The target is a DUF6881 domain-containing protein from Bacillota.

Target sequence: MERNIEYIQLFMEYESDDMPMVYFYEVDVNDDRFALRAIEIFVDRTVKFYNDLYCDVVEVCPIPTVDELNEKVWGEGFYATIISKGKFDEIWNTGIYNESLTAT

Starting antibody Fv, numbered sequentially along each chain: VH: EVQLVQSGAEVKKPGSSVKVSCKASGGTFSSYAISWVRQAPGQGLEWMGAIYPRYGIANYAQKFQGRVTITADESTSTAYMELSSLRSEDTAVYYCARQGLTRPTLEYWGQGTLVTVSS VL: NFMLTQPHSVSESPGKTVTISCTRSSGDVRIYYTQWYQQRPGSAPTTVIYENSKRASGVPDRFSGSIDSSSNSASLTISGLKTEDEADYYCQSSYPPRVPLIFGGGTKLTVL

The predicted pose of the binder on its target:
Amino acid sequence: MERNIEYIQLFMEYESDDMPMVYFYEVDVNDDRFALRAIEIFVDRTVKFYNDLYCDVVEVCPIPTVDELNEKVWGEGFYATIISKGKFDEIWNTGIYNESLTAT
Amino acid sequence: EVQLVQSGAEVKKPGSSVKVSCKASGGTFSSYAISWVRQAPGQGLEWMGAIYPRYGIANYAQKFQGRVTITADESTSTAYMELSSLRSEDTAVYYCARQGLTRPTLEYWGQGTLVTVSS
Amino acid sequence: NFMLTQPHSVSESPGKTVTISCTRSSGDVRIYYTQWYQQRPGSAPTTVIYENSKRASGVPDRFSGSIDSSSNSASLTISGLKTEDEADYYCQSSYPPRVPLIFGGGTKLTVL
């Protein structure tokens, strides 16, 4: 089985009291774009991890492409970029996100 | 043209189960999620759960977790909703509705299936 | 989860304009789309508005949707009311990436 893994950072451009401000997805492109892992960053910078999405699906699947997300398939406030595995893994392993909570 | 045709009305005893079918025609069955929505007499619409046929994954509203099973058969383009341990409060019209894979909009609705639960 | 609150009923005369509100309890209405469904007596629901303001195929221009960020609400506006518009109207929204679809309680529109 050949994996084609895509790493996505997704911002919600408006502050949300009860939903994450930043999302990270590790996406298995060849497994119908299901997320293997996900990271959610809240306004207080609390970090939540997901590593068993098939057993407890907490998001609308599949994960859209960056182009689809930037065409606002999930809503007007979302902005997405491709990121490296290294960036994803750093946040996953440390539980620390010190960058901007907004895309601007 | 997309069309959703549901199985006929059913009368059930408390404690039994019901399985409602929803046959889709037009378009590619596996490319869209199928939701189940019920409406008790004189009441509003209530989402029960959905299945993503391409992925074989069903999600359920917390209220129905443990009592509802949603399945799909790609070979017949048919989704199923089974509700167990029926109570009189489960008397309702049960609708299937189709949505896009990534869009939470219900675009096409079945005609509804009345399930009556009485002694 | 969040809730969507609608008035229980509204009424207005033929030819006039009515607005049905839908207040979202959490999550910003500017981010998360609101849909509207019409259900005539004895019939299945049909889609009227999706993605806040887009009309479904075959829906007349007199139906429109809007949002108001200050009240965190969506609105369905029906102008030039006709007696055939008498129906129950439901708003619906969600929280992508979360799966559940949430309906408002419904509004009975009476055209007198």
């Amino acid at each position: 089985m050949e994996r084609n893994i895509e790493y996505i950072q997704l911002f919600m451009e408006y502050e949300s009291d009860d939903m994450p401000m930043v999302y990270f997805y590790e996406v298995d492109v060849n497994d119908d774009r299901f997320a293997l892992r996900a990271i959610e960053i809240f306004v207080d910078r609390t970090v939540k991890f997901y590593n068993d999405l098939y057993c407890d699906v907490v998001e609308v699947c599949p994960i859209p492409t960056v182009d689809e997300l930037n065409e606002k398939v999930w809503g007007e406030g979302f902005y997405a970029t491709i990121i490296s595995k290294g960036k994803f893994d750093e946040i996953w392993n440390t539980g620390i996100y010190n960058e901007s909570l907004t895309a601007t | 043209e997309v069309q959703l045709v549901q199985s006929g009305a059913e009368v059930k005893k408390p404690g039994s189960s019901v399985k409602v079918s929803c046959k889709a025609s037009g378009g590619t069955f596996s490319s869209y999620a199928i939701s189940w929505v019920r409406q008790a007499p004189g009441q509003g619409l209530e989402w029960m759960g959905a299945i993503y046929p391409r992925y074989g994954i069903a999600n359920y509203a917390q209220k129905f977790q443990g009592r509802v099973t949603i399945t799909a058969d790609e070979s017949t383009s048919t989704a199923y909703m089974e509700l167990s341990s029926l109570r009189s409060e489960d008397t309702a019209v049960y609708y299937c509705a189709r949505q896009g894979l990534t869009r939470p909009t219900l675009e096409y609705w079945g005609q509804g299936t009345l399930v009556t639960v009485s002694s | 989860n969040f809730m969507l609150t609608q008035p229980h009923s509204v009424s207005e005369s033929p030819g006039k304009t009515v607005t049905i509100s839908c207040t979202r309890s959490s999550g910003d209405v500017r981010i998360y789309y609101t849909q509207w469904y019409q259900q005539r007596p004895g019939s299945a629901p049909t889609t009227v508005i999706y993605e806040n303001s887009k009309r479904a195929s075959g829906v007349p221009d007199r139906f429109s949707g809007s949002i108001d960020s200050s009240s965190n609400s969506a609105s369905l506006t029906i102008s030039g009311l006709k007696t055939e518009d008498e129906a129950d109207y439901y708003c619906q929204s969600s929280y992508p990436p979360r799966v559940p679809l949430i309906f408002g309680g419904g509004t009975k529109l009476t055209v007198l």

All structures and effects described here are computed predictions, plausible but untested by experiment.

## Design 1: light R30->G and R98->S

With light R30->G and R98->S, predicted affinity for the target drops sharply. In the starting design, light R30 in CDR-L1 rests against target Y14, and light R98 in CDR-L3 forms a salt bridge with target E40. Glycine and serine lack arginine's reach and charge, and the variant cannot be placed reliably on the target. Either replacement, or both, could be responsible.

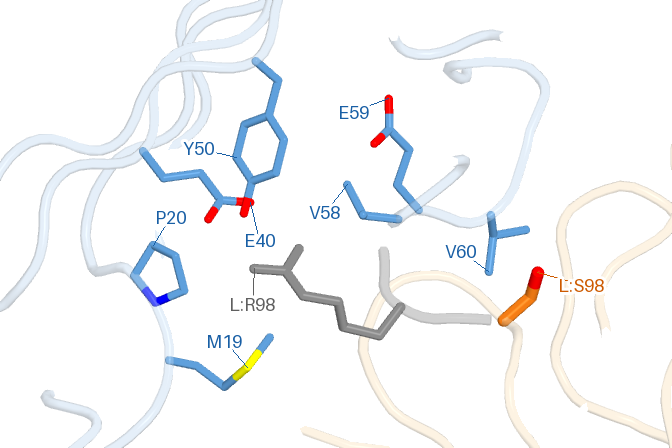
Light R98->S is overlaid on the earlier pose near target M19, E40 and E59, with the old side chain gray, the new one orange and target residues blue. The close-ups each come from a single predicted structure, whose polar contacts are dashed; the text counts only contacts that most of the models share.

## Design 2: light Y33->R

For light Y33->R, the model expects binding to fall steeply. This CDR-L1 tyrosine lies against target G75 and E76, hydrogen bonding to E76 and the backbone of K72. Arginine might seem a natural partner for the glutamate, but no dependable binding geometry emerges. A long, flexible side chain may fit poorly against this target loop.

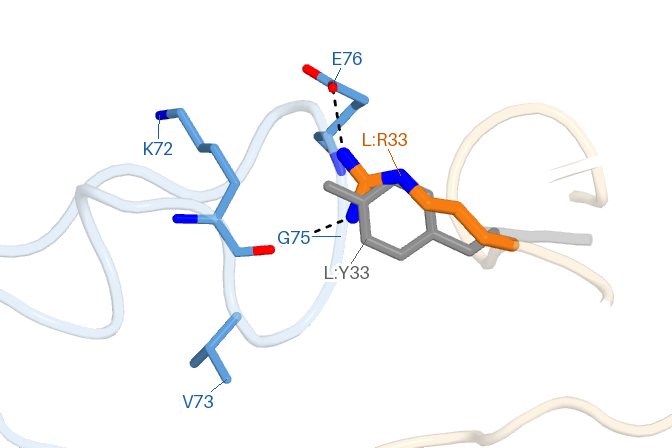
Light Y33->R is shown with target K72, V73, G75 and E76.

## Design 3: heavy Y55->R and N59->S

The variant with heavy Y55->R and N59->S probably binds less strongly, according to the model. In CDR-H2, heavy Y55 leans on target D32 and F34, while heavy N59 has no consistent partner. Losing the aromatic contact is a possible cause, but the variant's placement is uncertain and the replacements cannot be judged separately. The starting sequence remains the best design so far.

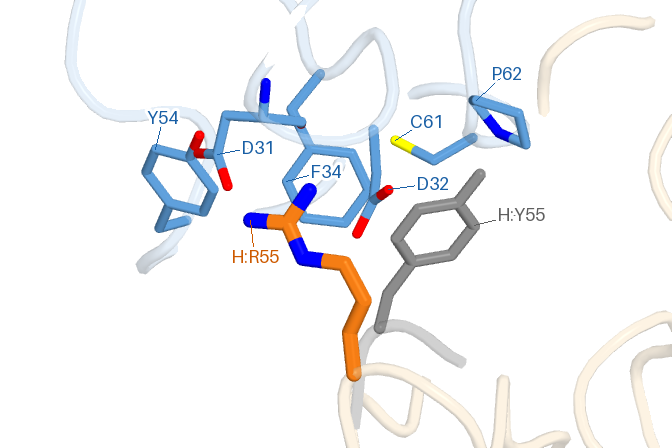
Heavy Y55->R is overlaid on the earlier pose beside target D31, D32 and F34.

## Design 4: light Y33->N

The predicted effect of light Y33->N on binding is favorable. Asparagine gives up the tyrosine's contacts with target G75 and E76, keeps the hydrogen bond to the K72 backbone and adds one to the V73 backbone. A short amide appears well matched to this exposed main chain.

Elsewhere, light R30 gains a backbone hydrogen bond with target E76, light E51 meets target V73, and heavy I57 meets target Y54. Light N33 is carried forward.

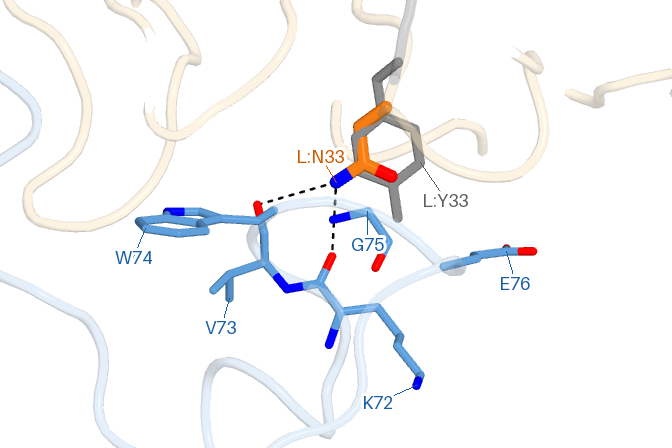
Light Y33->N is shown along the target loop from K72 to E76.

## Design 5: heavy P104->W

The heavy P104->W variant's computed affinity is far below that of the best design so far. The CDR-H3 proline only grazes target V73 and W74, and a larger residue could in principle add contact. With tryptophan, however, the model finds no convincing complex. The indole may be too bulky, or the loop may depend on proline's constrained backbone.

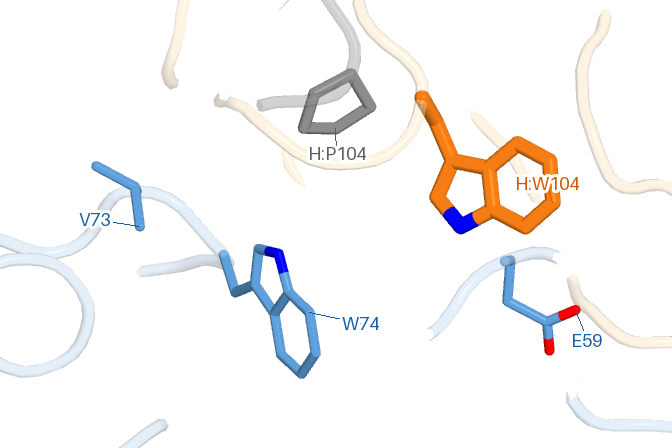
Heavy P104->W is shown near target E59, V73 and W74.

## Design 6: light Y32->H and N33->L

For light Y32->H with N33->L, the model expects a large fall in binding. Light Y32 sits against target F78, and light N33 hydrogen bonds to the backbone of target K72 and V73. Leucine's side chain cannot make those bonds, and histidine offers a smaller, more polar ring. Either loss could explain why the variant has no well-defined position on the target.

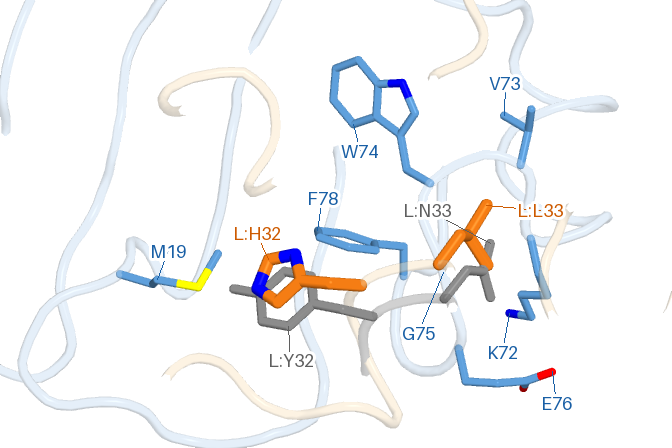
Light Y32->H and N33->L are shown with target K72, V73, W74 and F78.

## Design 7: heavy Y52->I

The heavy Y52->I variant is predicted to bind less strongly. The CDR-H2 tyrosine touches target C61 and hydrogen bonds to its backbone, whereas isoleucine contacts target F34. Heavy S31 and R54 gain contacts in the target's D32 and F34 patch, but heavy I57 loses target Y54, and light I31 and Y32 lose target M12 and F78, respectively. Removing the ring seems to shift how both chains sit.

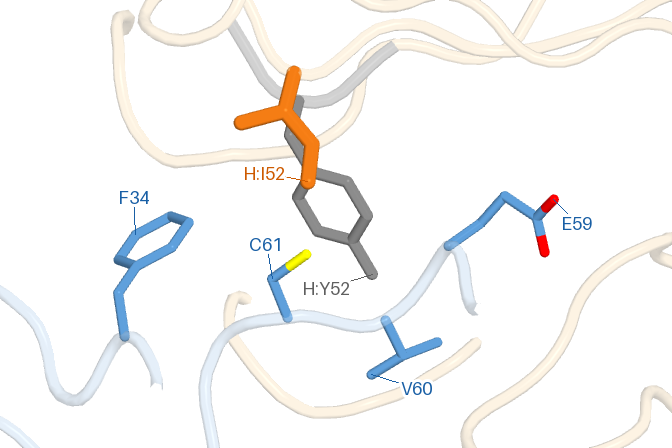
Heavy Y52->I is shown beside target F34, V60 and C61.

## Design 8: light P96->L

The modelled effect of light P96->L is strongly detrimental. This CDR-L3 proline rests on target W74, and the leucine variant yields no trustworthy arrangement. Proline rings pack well against aromatic faces, and light P96 and P97 together probably stiffen the loop. Leucine keeps the hydrophobic character but supplies neither the ring nor the rigidity.

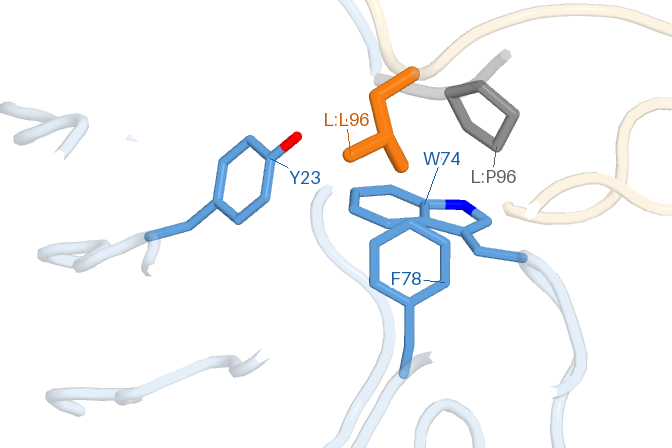
Light P96->L is shown with target Y23, W74 and F78.

## Design 9: light N33->E

The light N33->E variant's predicted affinity decreases greatly. Asparagine hydrogen bonds to the backbone of target K72 and V73, while the glutamate variant cannot be positioned with confidence. A carboxylate cannot donate hydrogen bonds to backbone carbonyls and may also be repelled by target E76. Taken with the arginine result, this suggests that long, charged residues suit the position poorly.

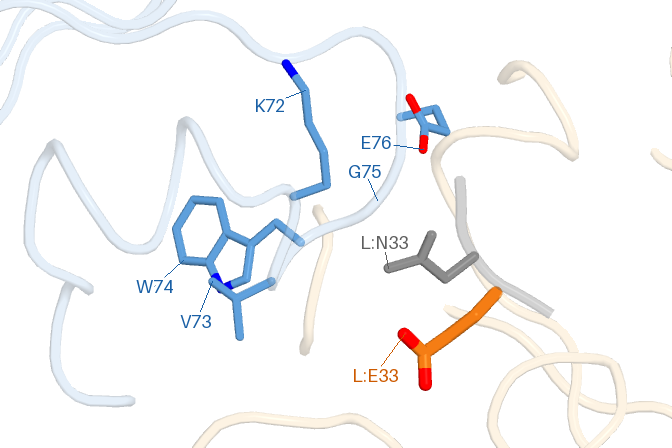
Light N33->E is shown against target residues K72 through E76.

## Design 10: light Y32->F

For light Y32->F, the model expects binding to fall. The tyrosine contacts target F78, while phenylalanine lies against target M12 and Y14. Light R30 loses target Y14, light I31 loses target M12, and heavy I57 loses target Y54, although heavy S31 gains target D32. The hydroxyl has no evident bonding partner on the target, so its role may be to orient the ring among its neighbors.

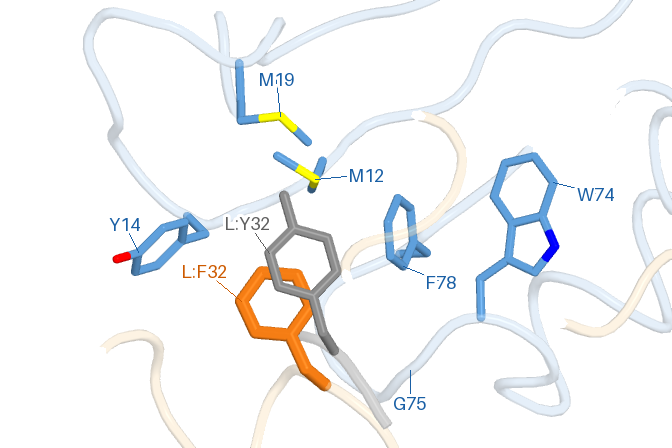
Light Y32->F is shown among target M12, Y14 and F78.

## Design 11: light I31->S

The light I31->S variant probably binds more strongly, in the model's estimate. In CDR-L1, isoleucine touches target M12 and Y14 and shares a main-chain hydrogen bond with target E76. Serine retains only the M12 contact, while light D28 now reaches target Y14. A smaller residue may let the loop settle more comfortably, though the contacts alone do not explain the gain. Light S31 joins N33 in the best design so far.

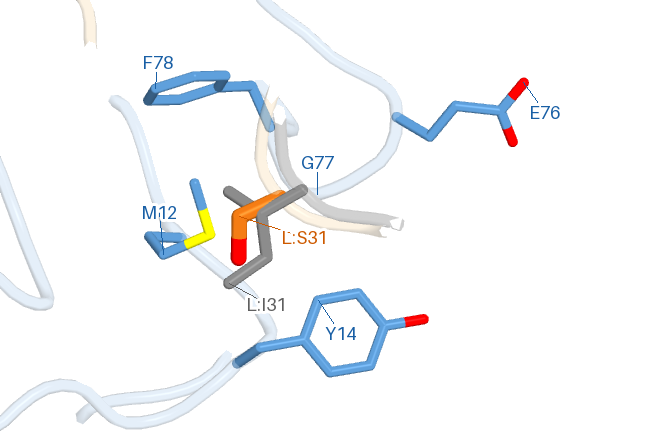
Light I31->S is shown near target M12, Y14 and E76.

## Design 12: heavy Y52->D

The computed effect of heavy Y52->D on binding is severely detrimental. In the best design so far, the tyrosine lies against target F34 and P62. With aspartate, no reliable complex is predicted. The replacement removes a broad ring and brings negative charge to a nonpolar patch near target D32, and both are likely to be costly.

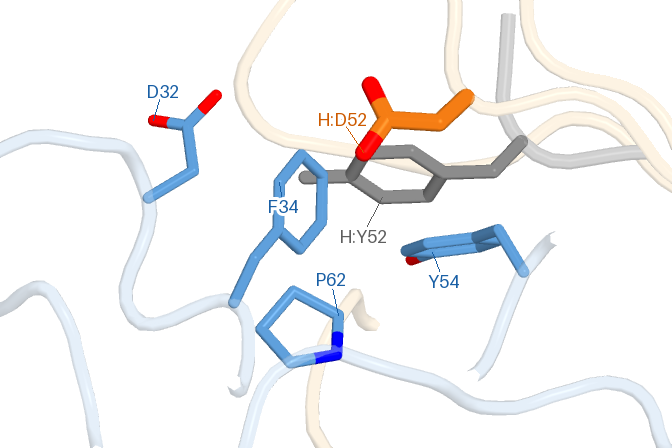
Heavy Y52->D is shown with target D32, F34, Y54 and P62.

## Design 13: heavy R54->K

The heavy R54->K variant's predicted affinity is roughly maintained. Both arginine and lysine form salt bridges from CDR-H2 to target D31 and D32, although lysine lacks arginine's additional packing against D32. Positive charge seems to matter more here than the shape of the group carrying it. With no clear gain, heavy R54 stays.

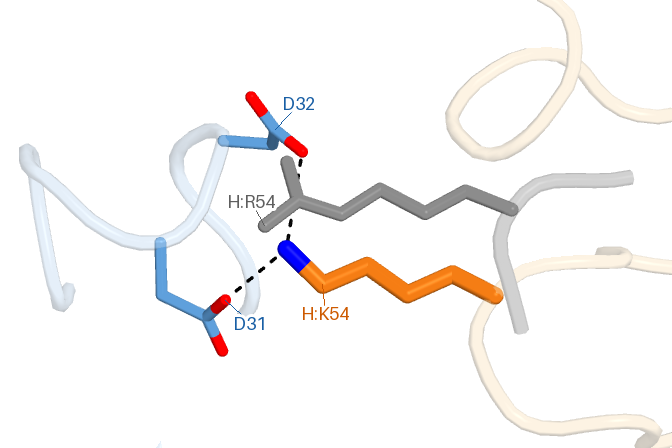
Heavy R54->K is shown beside target D31 and D32.

## Design 14: heavy Y55->R

For heavy Y55->R alone, the model expects binding to fall sharply. Arginine keeps the contact with target F34 and turns tyrosine's hydrogen bond to target D31 into a salt bridge, so the local contacts do not explain the loss. Farther away, light Y32 leaves target M12 and F78 for M19, and light R98 loses target M19. The cost may lie in this rearrangement.

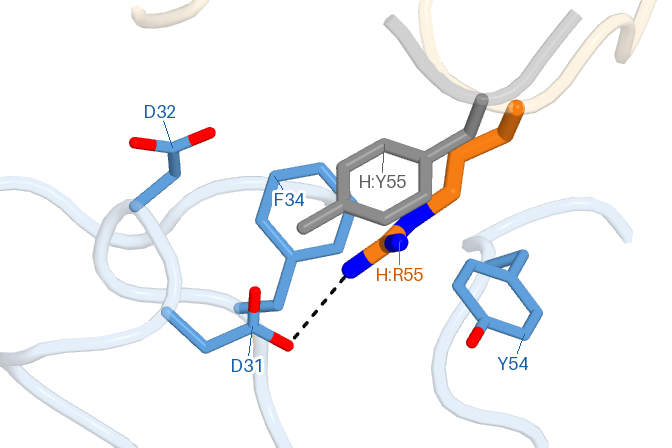
Heavy Y55->R is shown with target D31, D32, F34 and Y54.

## Design 15: heavy Y52->F and light N33->Y

The variant with heavy Y52->F and light N33->Y is expected to bind much less strongly. Heavy F52 keeps target P62 and trades F34 for C61. The restored light Y33 spreads over target K72, W74 and G75, hydrogen bonding to E76 and the K72 backbone, but the bond to V73 is gone.

Light R30 also loses its backbone pairing with target E76 and G77, while light S26 and R98 gain hydrogen bonds to target D18 and Y50, respectively. Design 4 makes the tyrosine a plausible cause, though the phenylalanine may contribute.

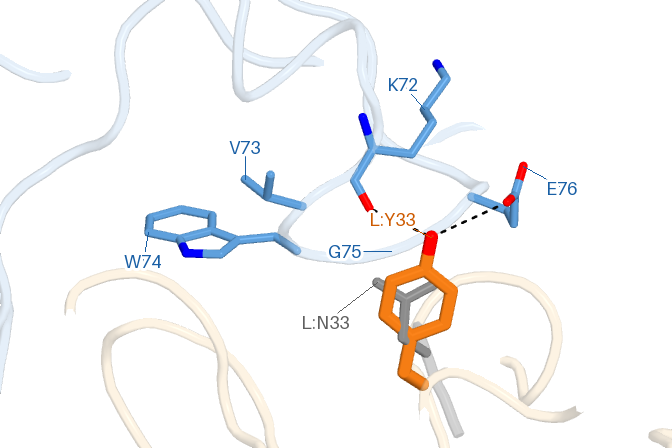
Light N33->Y is shown beside the target segment from K72 to E76.

## Design 16: heavy Y55->K and light Y95->F

The predicted effect of heavy Y55->K with light Y95->F is favorable. Lysine replaces the hydrogen bond to target D31 with a salt bridge, keeps target F34 and adds contact with target Y54. In CDR-L3, light F95 rests on target M19, as the tyrosine does.

Lysine's slender chain may fit beside the aromatic rings while its tip reaches the aspartate. Charge alone cannot be the explanation, given arginine's result, and neither replacement is tested on its own. Both are carried forward.

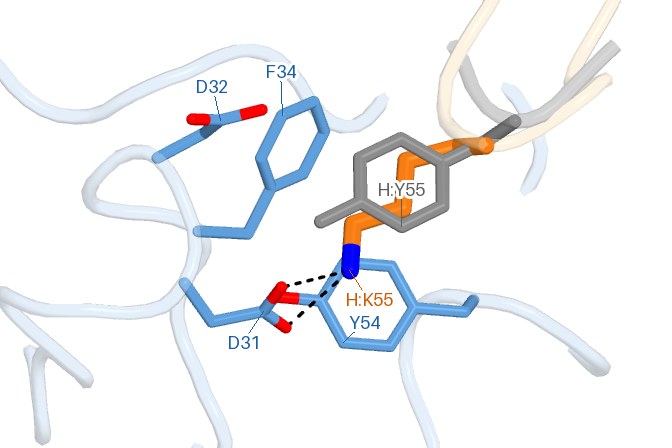
Heavy Y55->K is shown among target D31, D32, F34 and Y54.

## Design 17: heavy Y52->W

The heavy Y52->W variant's modelled affinity is about unchanged. Tyrosine here contacts target F34, C61 and P62, and tryptophan keeps F34 and P62. Set against the isoleucine and aspartate results, this suggests that the patch prefers an aromatic face but gains little from a larger one. Heavy Y52 is retained.

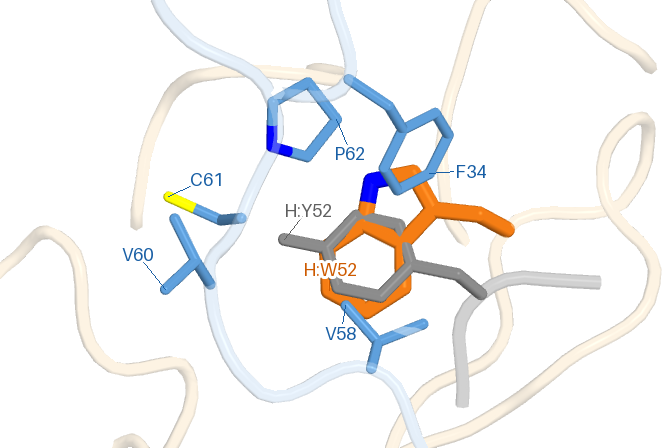
Heavy Y52->W is shown with target F34, C61 and P62.

## Design 18: heavy R54->L

For heavy R54->L, the model expects binding to weaken. Leucine still touches target D32 but cannot form arginine's salt bridge with it, and a new contact between heavy I57 and target F34 apparently does not compensate. Since lysine is tolerated here, the missing charge is the likeliest cause. Heavy R54 is kept.

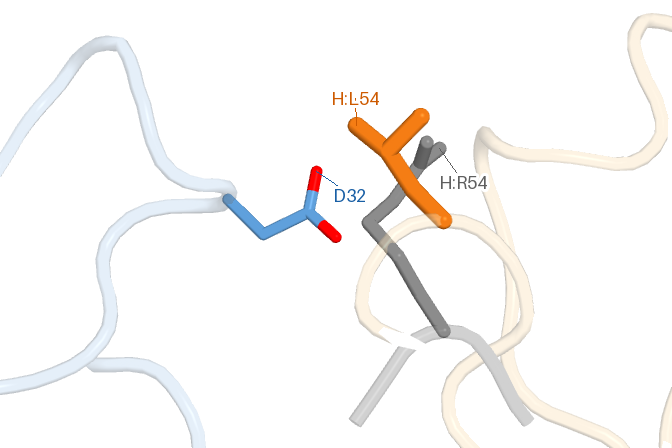
Heavy R54->L is shown next to target D32.

## The best design and what the target favors

Design 16 is the best overall and is predicted to bind far better than the starting Fv, with a confidently modelled interface. It carries heavy Y55->K and light I31->S, Y33->N and Y95->F.

Final sequence: VH: EVQLVQSGAEVKKPGSSVKVSCKASGGTFSSYAISWVRQAPGQGLEWMGAIYPRKGIANYAQKFQGRVTITADESTSTAYMELSSLRSEDTAVYYCARQGLTRPTLEYWGQGTLVTVSS VL: NFMLTQPHSVSESPGKTVTISCTRSSGDVRSYNTQWYQQRPGSAPTTVIYENSKRASGVPDRFSGSIDSSSNSASLTISGLKTEDEADYYCQSSFPPRVPLIFGGGTKLTVL

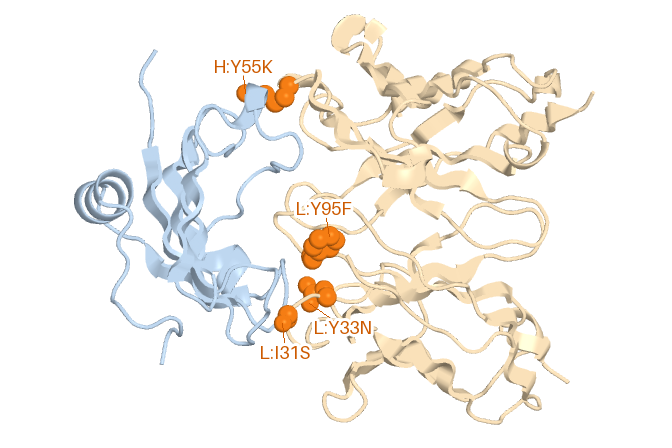
The whole final complex is shown with the target pale blue, the binder pale orange and the side chains that differ from the start as orange spheres.

In CDR-L1, the predictions favor hydrogen bonds to the backbone of the target loop from K72 to G77. Light 33 does best as a short, neutral asparagine, with the light R30 backbone pairing alongside. Tyrosine fares worse at light 33, and arginine and glutamate far worse. Serine is preferred to isoleucine at light 31, and tyrosine to phenylalanine at light 32, where it covers target M12 and F78.

In CDR-H2, the predictions favor positive charge at heavy 54, facing target D31 and D32, and tyrosine or tryptophan at heavy 52, against target F34 and P62. Leucine at heavy 54 and isoleucine or aspartate at heavy 52 are disfavored. At heavy 55, lysine is supported only in combination with light F95 on target M19, and arginine is best avoided.

In the CDR3 loops, the predictions favor keeping light P96 and heavy P104 near target W74, since the larger residue tried at each leaves no convincing complex. They also support retaining light R98 for its salt bridge to target E40, although that evidence comes only from a paired replacement.